Mutating a minibinder against ribosomal RNA large subunit methyltransferase H

The target is ribosomal RNA large subunit methyltransferase H from Bacillota, possibly one domain of it.

Target sequence: MKITIVCAGKIKEKYLRDGIAEYEKRLRPYADLRTIEITEERMKDKPSAAEKTETIRREGERLAAQVPQGAYIIVLDVGGAALSSEELSAKIDHLAVTGESHIVFLIGGPFGLADELRYRADLRLSFSHFTFPHQLIRLFLLEQIYRSFKISRGEPYHL

Starting binder: RRDREEEIREEAVEIFMENMEEYEKEYDEAKKNGDNSEEQEDYFEIFIVIASKFSKFLQEEASDR

Predicted complex (target, then binder):
Amino acid sequence: MKITIVCAGKIKEKYLRDGIAEYEKRLRPYADLRTIEITEERMKDKPSAAEKTETIRREGERLAAQVPQGAYIIVLDVGGAALSSEELSAKIDHLAVTGESHIVFLIGGPFGLADELRYRADLRLSFSHFTFPHQLIRLFLLEQIYRSFKISRGEPYHL
Amino acid sequence: RRDREEEIREEAVEIFMENMEEYEKEYDEAKKNGDNSEEQEDYFEIFIVIASKFSKFLQEEASDR
Repeated sequence: MKITIVCAGKIKEKYLRDGIAEYEKRLRPYADLRTIEITEERMKDKPSAAEKTETIRREGERLAAQVPQGAYIIVLDVGGAALSSEELSAKIDHLAVTGESHIVFLIGGPFGLADELRYRADLRLSFSHFTFPHQLIRLFLLEQIYRSFKISRGEPYHL
Repeated sequence: RRDREEEIREEAVEIFMENMEEYEKEYDEAKKNGDNSEEQEDYFEIFIVIASKFSKFLQEEASDR
């Protein structure tokens, strides 16, 4: 199974980048995982509503450009479905069994995700995104994907 | 206007960041000491434990809805 994460922005702190890279390394036996970071828009300290809307649009175009044709699209959205780790694992297993070869996770920028990407999504997923730094959302997603494979294969992971 | 769920999430983020600051200190010490991959792997195990606990906490909070 191929998994692509397309996200706005970079991980700034090296200790976080290296920790995230460790999760990616540990995922190699389970999936062909790729992360694509699109350039986020720079904003003033207090952007207007119009400036926020334009930022969302431009980031949305960049995110959409990275979505392969025929992929199963999951967007991270505060208004999406809240799945337990067991439910997410079962979802990934179901997609693999029904012949979906590629899952794409989309993470918008700080101002949100463009509406057209939310409407294109096959699943809108909520991880409790309230006010989390962008870097933590990526970490959380990677941990949940890893946990999903550990659950699916009956392998001990935690705690 | 905030509710109890937002307060719980904000508290959880603070706790996670405090744990990550401890990991950062140990990461930085390893880098100063001429870092080797065995020491890096020990700190990555700490990172994984922290991330796992935080993710599990958030999932349990979401499930209560």

The 65-residue binder lays two helices on the target. The first runs from target Phe130 and Phe132 past Leu136 to Tyr15, while the second covers target Tyr23, Leu139 and Phe140 and hydrogen bonds to Glu143, Gln144 and Arg147. All structures and outcomes here are computed, with nothing measured in a lab. Each design mutates the parent, the best binder so far.

What does E45W+F54Y do, given that Glu45 forms a salt bridge with target Arg26 and Phe54 touches target Phe132?

Result: Predicted binding is reduced. No reliable pose emerges, so neither mutation can be singled out.

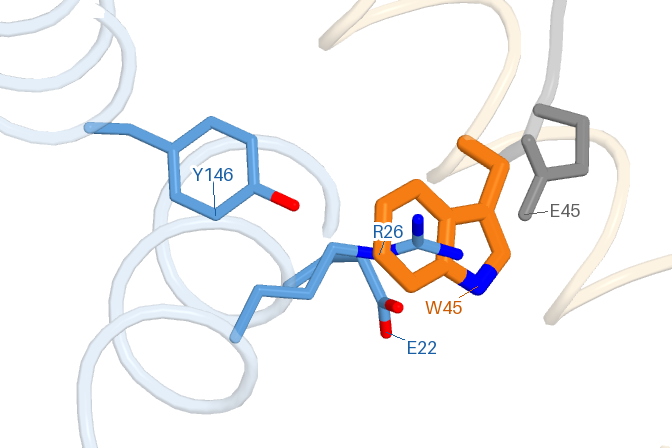
E45W overlaid on the parent's pose near target Glu22 and Arg26, with the old side chain gray, the new orange and target residues blue. Dashes in these pictures mark polar contacts in a single prediction; the discussion ignores those that don't recur across predictions.

How does E10V+F16Y fare, where Glu10 meets target Phe130 and Phe16 meets target Leu136 and Leu139?

Result: The pair is predicted to be damaging, and the binder's placement is uncertain. A tyrosine hydroxyl may sit poorly among leucines.

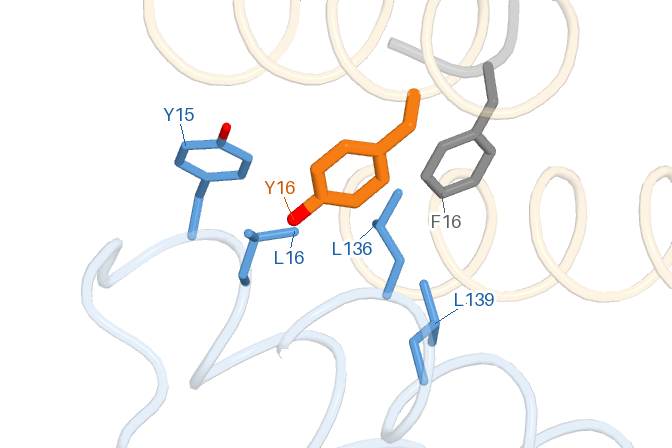
F16Y on the parent's pose, with target Leu136 and Leu139.

Binder Ser52 hydrogen bonds to target Arg147, and Lys53 rests on target Leu159. What follows from S52E+K53L?

Result: Predicted binding is reduced, with no dependable pose. Glutamate may be too large for the serine's site.

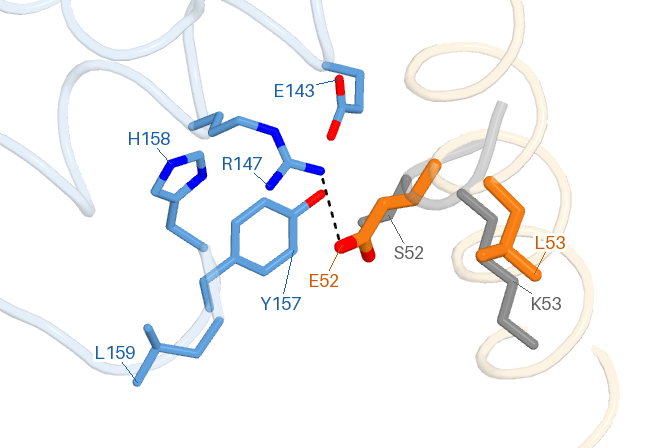
S52E+K53L with target Arg147, Tyr157 and Leu159.

What about R2L+R9Y+F47N+Q59I? Arg2 has no lasting contact, Arg9 touches target Ser128, Phe47 covers target Gly19, Tyr23 and Leu139, and Gln59 hydrogen bonds to the target backbone.

Result: The set is predicted to destabilize the complex, leaving its geometry unclear. Losing Phe47's hydrophobic ring is one plausible cause.

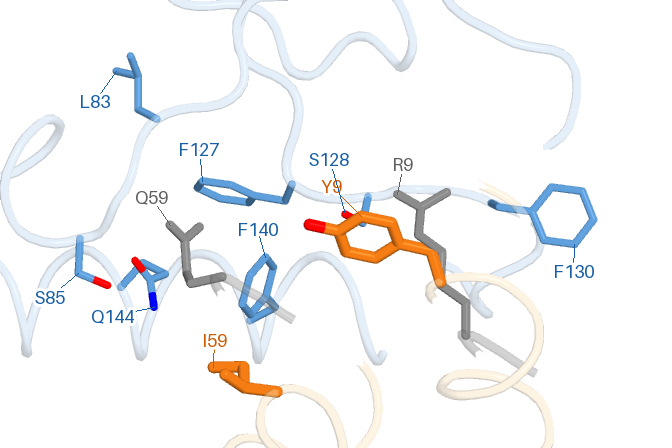
R9Y+Q59I on the parent's pose, with target Leu83, Ser85 and Ser128.

How does E10W+F47S compare, replacing the glutamate on target Phe130 and that same ring over target Gly19?

Result: Predicted binding is reduced, and the binder cannot be placed reliably. Serine probably leaves a hydrophobic gap, though the tryptophan may contribute.

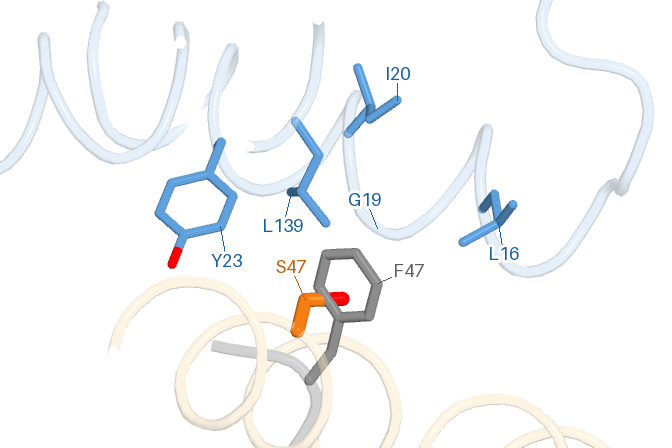
F47S on the parent's pose, with target Gly19, Tyr23 and Leu139.

What happens with E10A+S55G, where Glu10 touches target Phe130 and Ser55 hydrogen bonds to target Glu143 and Gln144?

Result: This is predicted to be damaging and gives no trustworthy pose. Glycine lacks the hydroxyl and may loosen the helix.

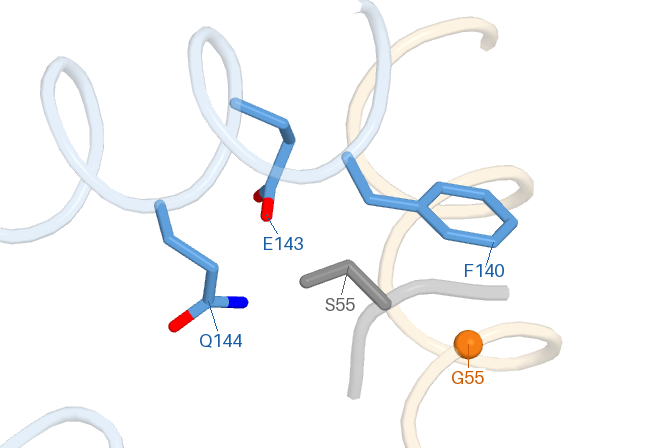
S55G with target Phe140, Glu143 and Gln144.

What does F44I+V49E+A51V do? Phe44 lies against target Asp18 and Glu22, Val49 grazes target Leu159, and Ala51 touches target Tyr23.

Result: Predicted binding is greatly improved, and this becomes the parent. Ile44 keeps the same neighbors, Glu49 makes no stable contact, and Val51 adds target Leu139 and Glu143. Binder Phe47 also gains target Tyr15 and Leu16. Valine may fill space that alanine leaves empty, although its effect is not isolated.

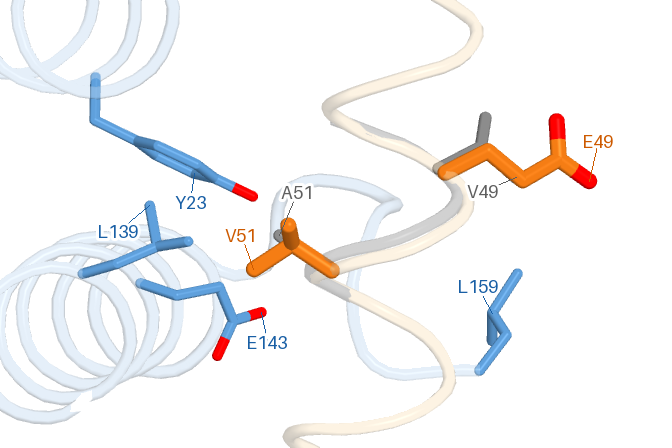
V49E+A51V with target Tyr23, Leu139, Glu143 and Leu159.

And E10K+E45I+Q59M? Glu10 touches target Phe130, Glu45 pairs with target Arg26, and Gln59 now meets target Ser85 and Gln144.

Result: Predicted binding is essentially unchanged, so the parent stays. Lys10 still touches target Phe130, the salt bridge disappears, and Met59 reaches target Leu88 and Phe127. The bridge may be dispensable, or the new packing may offset its loss.

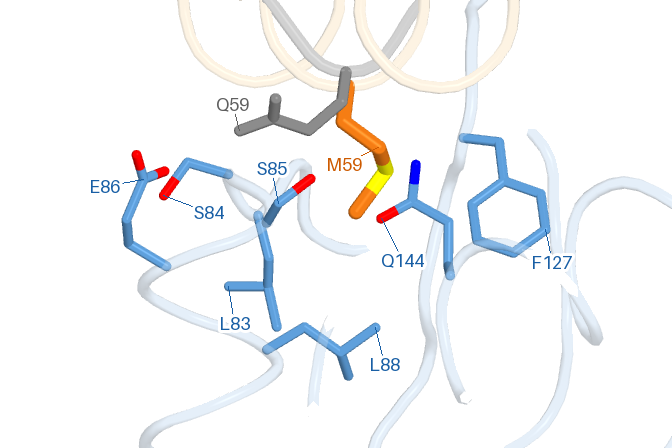
Q59M with target Leu88, Phe127 and Gln144.

What comes of M20I+I48F+S55M+R65Q? Met20 brushes target Tyr15, Ile48 sits on target Glu22 and Tyr23, Ser55 bonds to target Glu143 and Gln144, and Arg65 lacks a regular partner.

Result: Predicted binding is reduced. Phe48 adds target Arg26 and Met55 adds target Phe127 and Phe140, but Val51 loses target Tyr23. The larger side chains may together disturb neighboring packing.

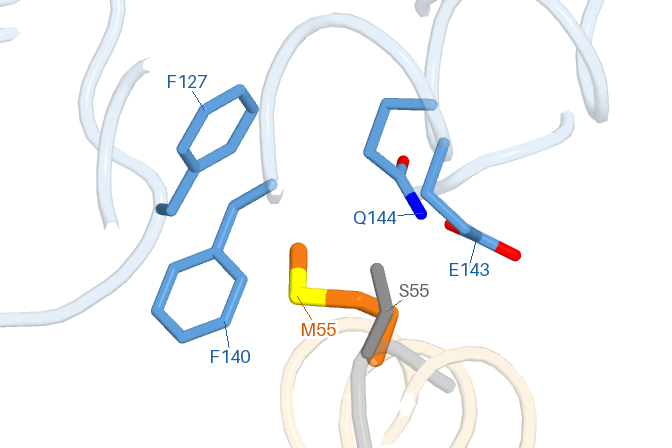
S55M with target Phe127, Phe140, Glu143 and Gln144.

How does R9E+K53P fare, with Arg9 now on target Phe130 and Lys53 making no consistent contact?

Result: The pair is predicted to be advantageous and is carried forward. Glu9 stays on target Phe130 and Pro53 has no firm contact, while Ser52 gains a hydrogen bond to target Tyr157 and Lys56 meets target His158. Proline may adjust the helix, but the contacts leave the cause open.

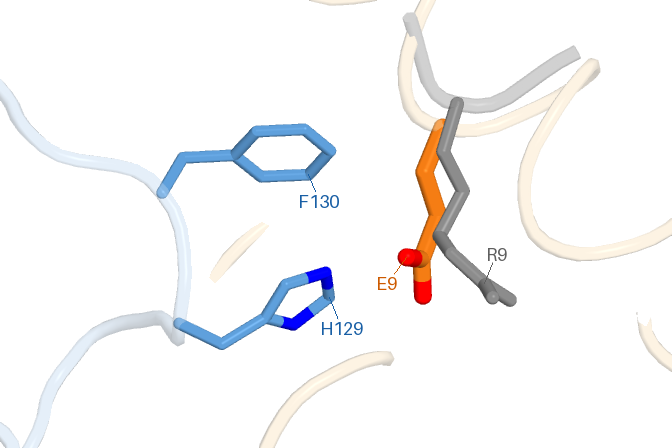
R9E with target His129 and Phe130.

What about E24F+I44Y+S52M+L58F? Glu24 touches target Tyr15, Ile44 meets target Asp18 and Glu22, Ser52 bonds to target Glu143, Arg147 and Tyr157, and Leu58 contacts target Phe132 and Phe140.

Result: Predicted binding is sharply reduced, without a credible pose. Added bulk and the lost serine hydroxyl are likely contributors.

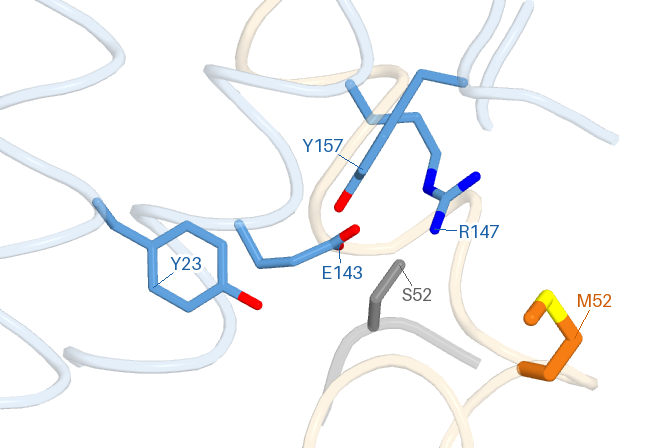
S52M on the parent's pose, with target Glu143, Arg147 and Tyr157.

Binder Phe47 spans target Tyr15, Leu16, Gly19, Tyr23 and Leu139, while Ser55 bonds to target Glu143 and Gln144. What does F47L+S55M do?

Result: It is predicted to destabilize the complex. Met55 again reaches target Phe127 and Phe140, but Leu47 only skims target Tyr15 and Gly19, suggesting that leucine cannot fill the ring's place.

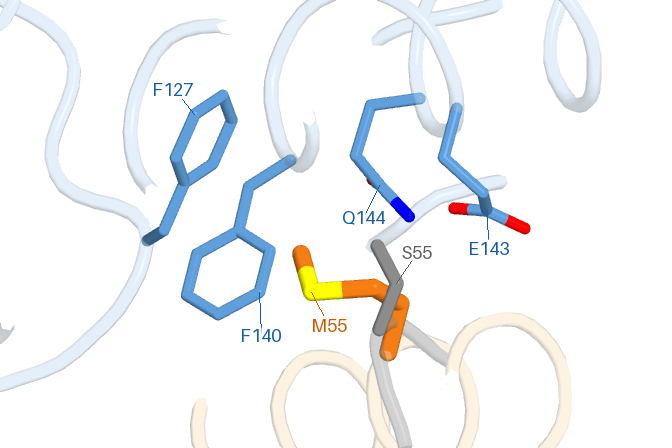
S55M beside target Phe127, Phe140, Glu143 and Gln144.

What follows from K31D+Y43L+K56D? Lys31 lies by target Lys14, Tyr43 has no persistent contact, and Lys56 touches target Arg147 and His158 and bonds to the backbone of target Leu159.

Result: The set is predicted to be strongly damaging, even though Asp31 and Asp56 form salt bridges with target Lys14 and Arg147, respectively. Losing the lysine's hold on the target's tail may outweigh them, or Leu43, still off the interface, may affect the binder's fold.

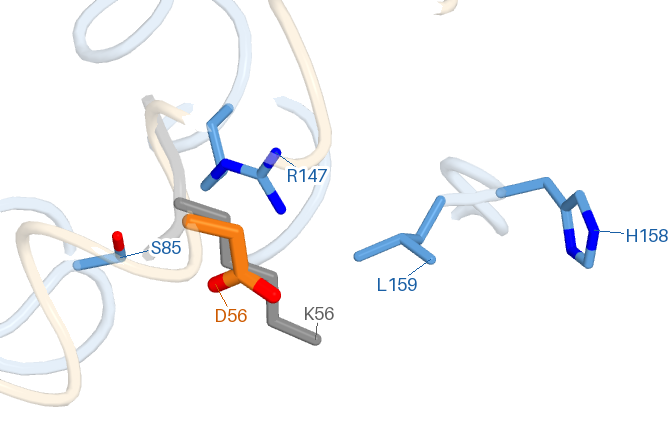
K56D with target Arg147, His158 and Leu159.

How does M20F+F47Y compare, where both old residues touch target Tyr15 and Phe47 extends to target Leu139?

Result: Predicted binding is greatly reduced, and the pose is unresolved. An extra ring and hydroxyl may crowd this hydrophobic patch.

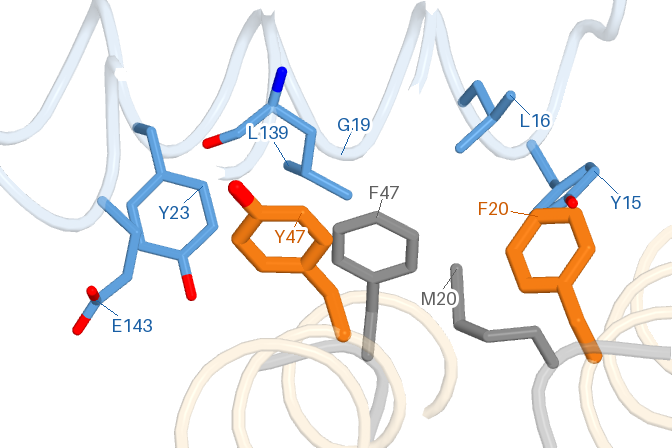
M20F+F47Y on the parent's pose, with target Tyr15, Gly19 and Leu139.

What does V13I+K31D+S55M+E61I do? Val13 touches target Phe130 and Phe132, Lys31 faces target Lys14, Ser55 bonds to target Glu143 and Gln144, and Glu61 has no regular partner.

Result: The set is predicted to stabilize the complex and gives the new parent. Ile13 keeps both rings, Asp31 forms a salt bridge with target Lys14, Met55 lies against target Phe140, Glu143 and Gln144, and Ile61 stays unengaged. Charge pairing and fuller packing may help, but K31D and S55M also occur in poorer designs, so the accompanying mutations appear to matter.

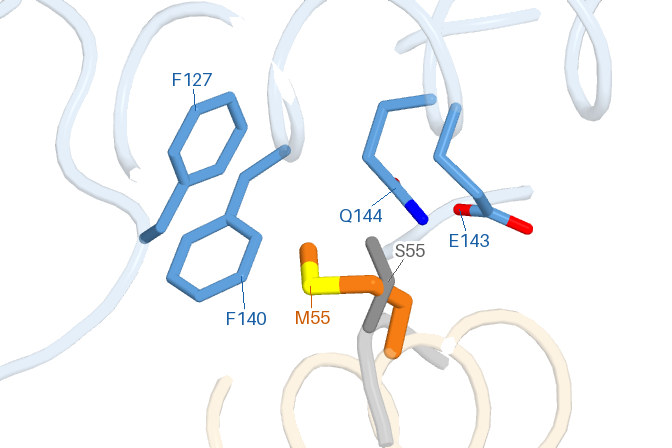
S55M near target Phe127, Phe140, Glu143 and Gln144.

And E9Q+I48L, where Glu9 hydrogen bonds to target Ser128 and Ile48 rests on target Glu22, Tyr23 and Arg26?

Result: Predicted binding is reduced. Both replacements keep the same partners, so the contacts do not explain it.

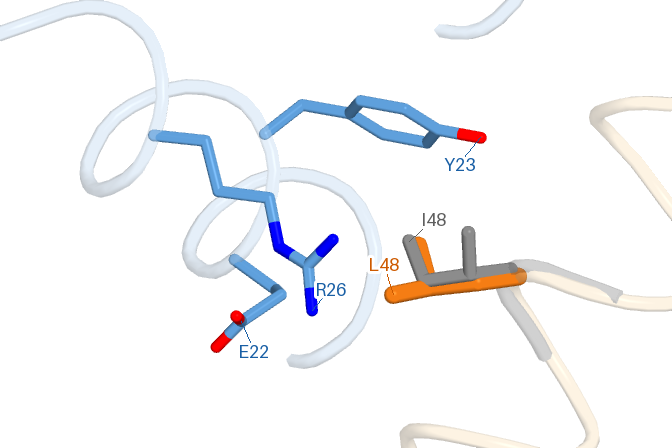
I48L with target Glu22, Tyr23 and Arg26.

What happens with E9D+M17F, given Glu9's bond to target Ser128 and Met17's contact with target Leu136?

Result: The pair is predicted to be damaging. Phe17 adds target Phe132, but Asp9 loses the hydrogen bond, perhaps because it is shorter, and Lys56 slips off target Arg147 and His158.

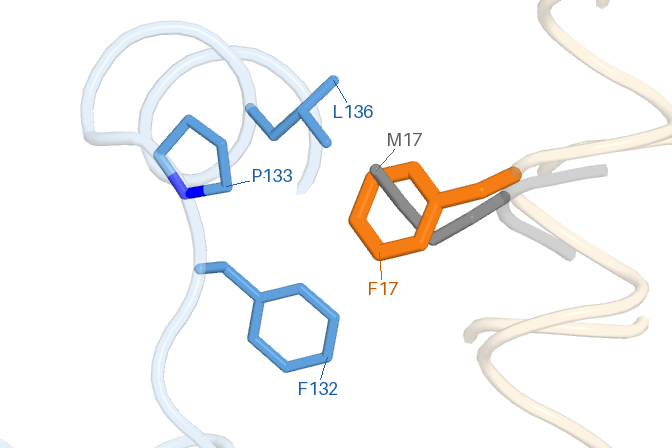
M17F with target Phe132, Pro133 and Leu136.

How does E24G+I48L+Q59E fare? Glu24 touches target Tyr15, Ile48 meets target Glu22, Tyr23 and Arg26, and Gln59 bonds to the backbone of target Phe127.

Result: Predicted binding is much reduced. Gly24 hardly reaches target Tyr15, Leu48 loses target Arg26, and Glu59 bonds to target Ser85, close to Glu86. Charge repulsion and a more flexible helix could both contribute.

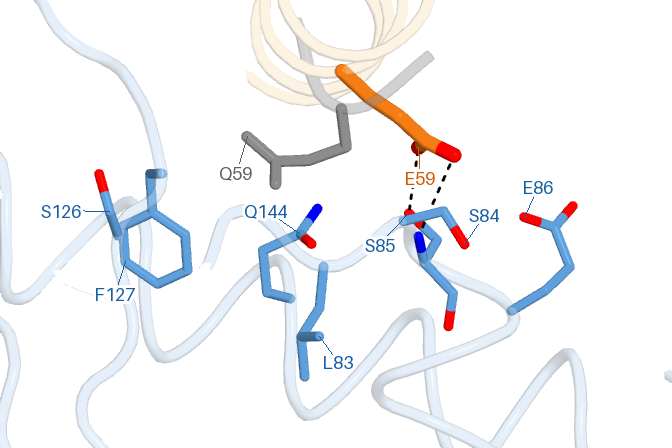
Q59E with target Ser85, Glu86 and Phe127.

The best design overall carries R9E+V13I+K31D+F44I+V49E+A51V+K53P+S55M+E61I, and its predicted binding is greatly improved over the start.

Final binder: RRDREEEIEEEAIEIFMENMEEYEKEYDEADKNGDNSEEQEDYIEIFIEIVSPFMKFLQEIASDR

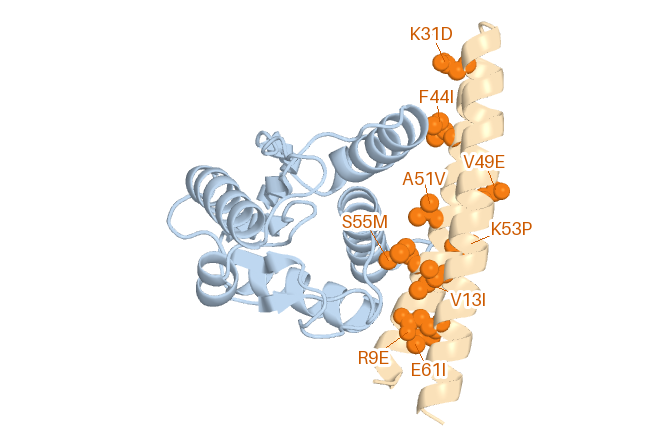
The final complex, with the target pale blue, the binder pale orange and side chains that differ from the start as orange spheres.

What does this target want from a binder? Since the mutations come in groups, each preference is an inference. The predictions favor a closely fitted hydrophobic center, with binder Phe47, Ile48 and Val51 covering target Tyr15, Gly19, Tyr23 and Leu139, flanked by binder Ile44. Nonpolar binder residues Ile13, Phe16, Met17, Phe54 and Met55 extend it across target Phe130, Phe132, Leu136 and Phe140.

Around that center, they favor polar partners: a small Ser52 for target Arg147 and Tyr157, Lys56 for the target's tail, Glu9 for target Ser128, Asp31 for target Lys14, and an uncharged residue at binder position 59. They disfavor designs that replace binder Phe47 or Ile48, enlarge Ser52, make position 56 or 59 acidic, or put glycine in the contacting helices.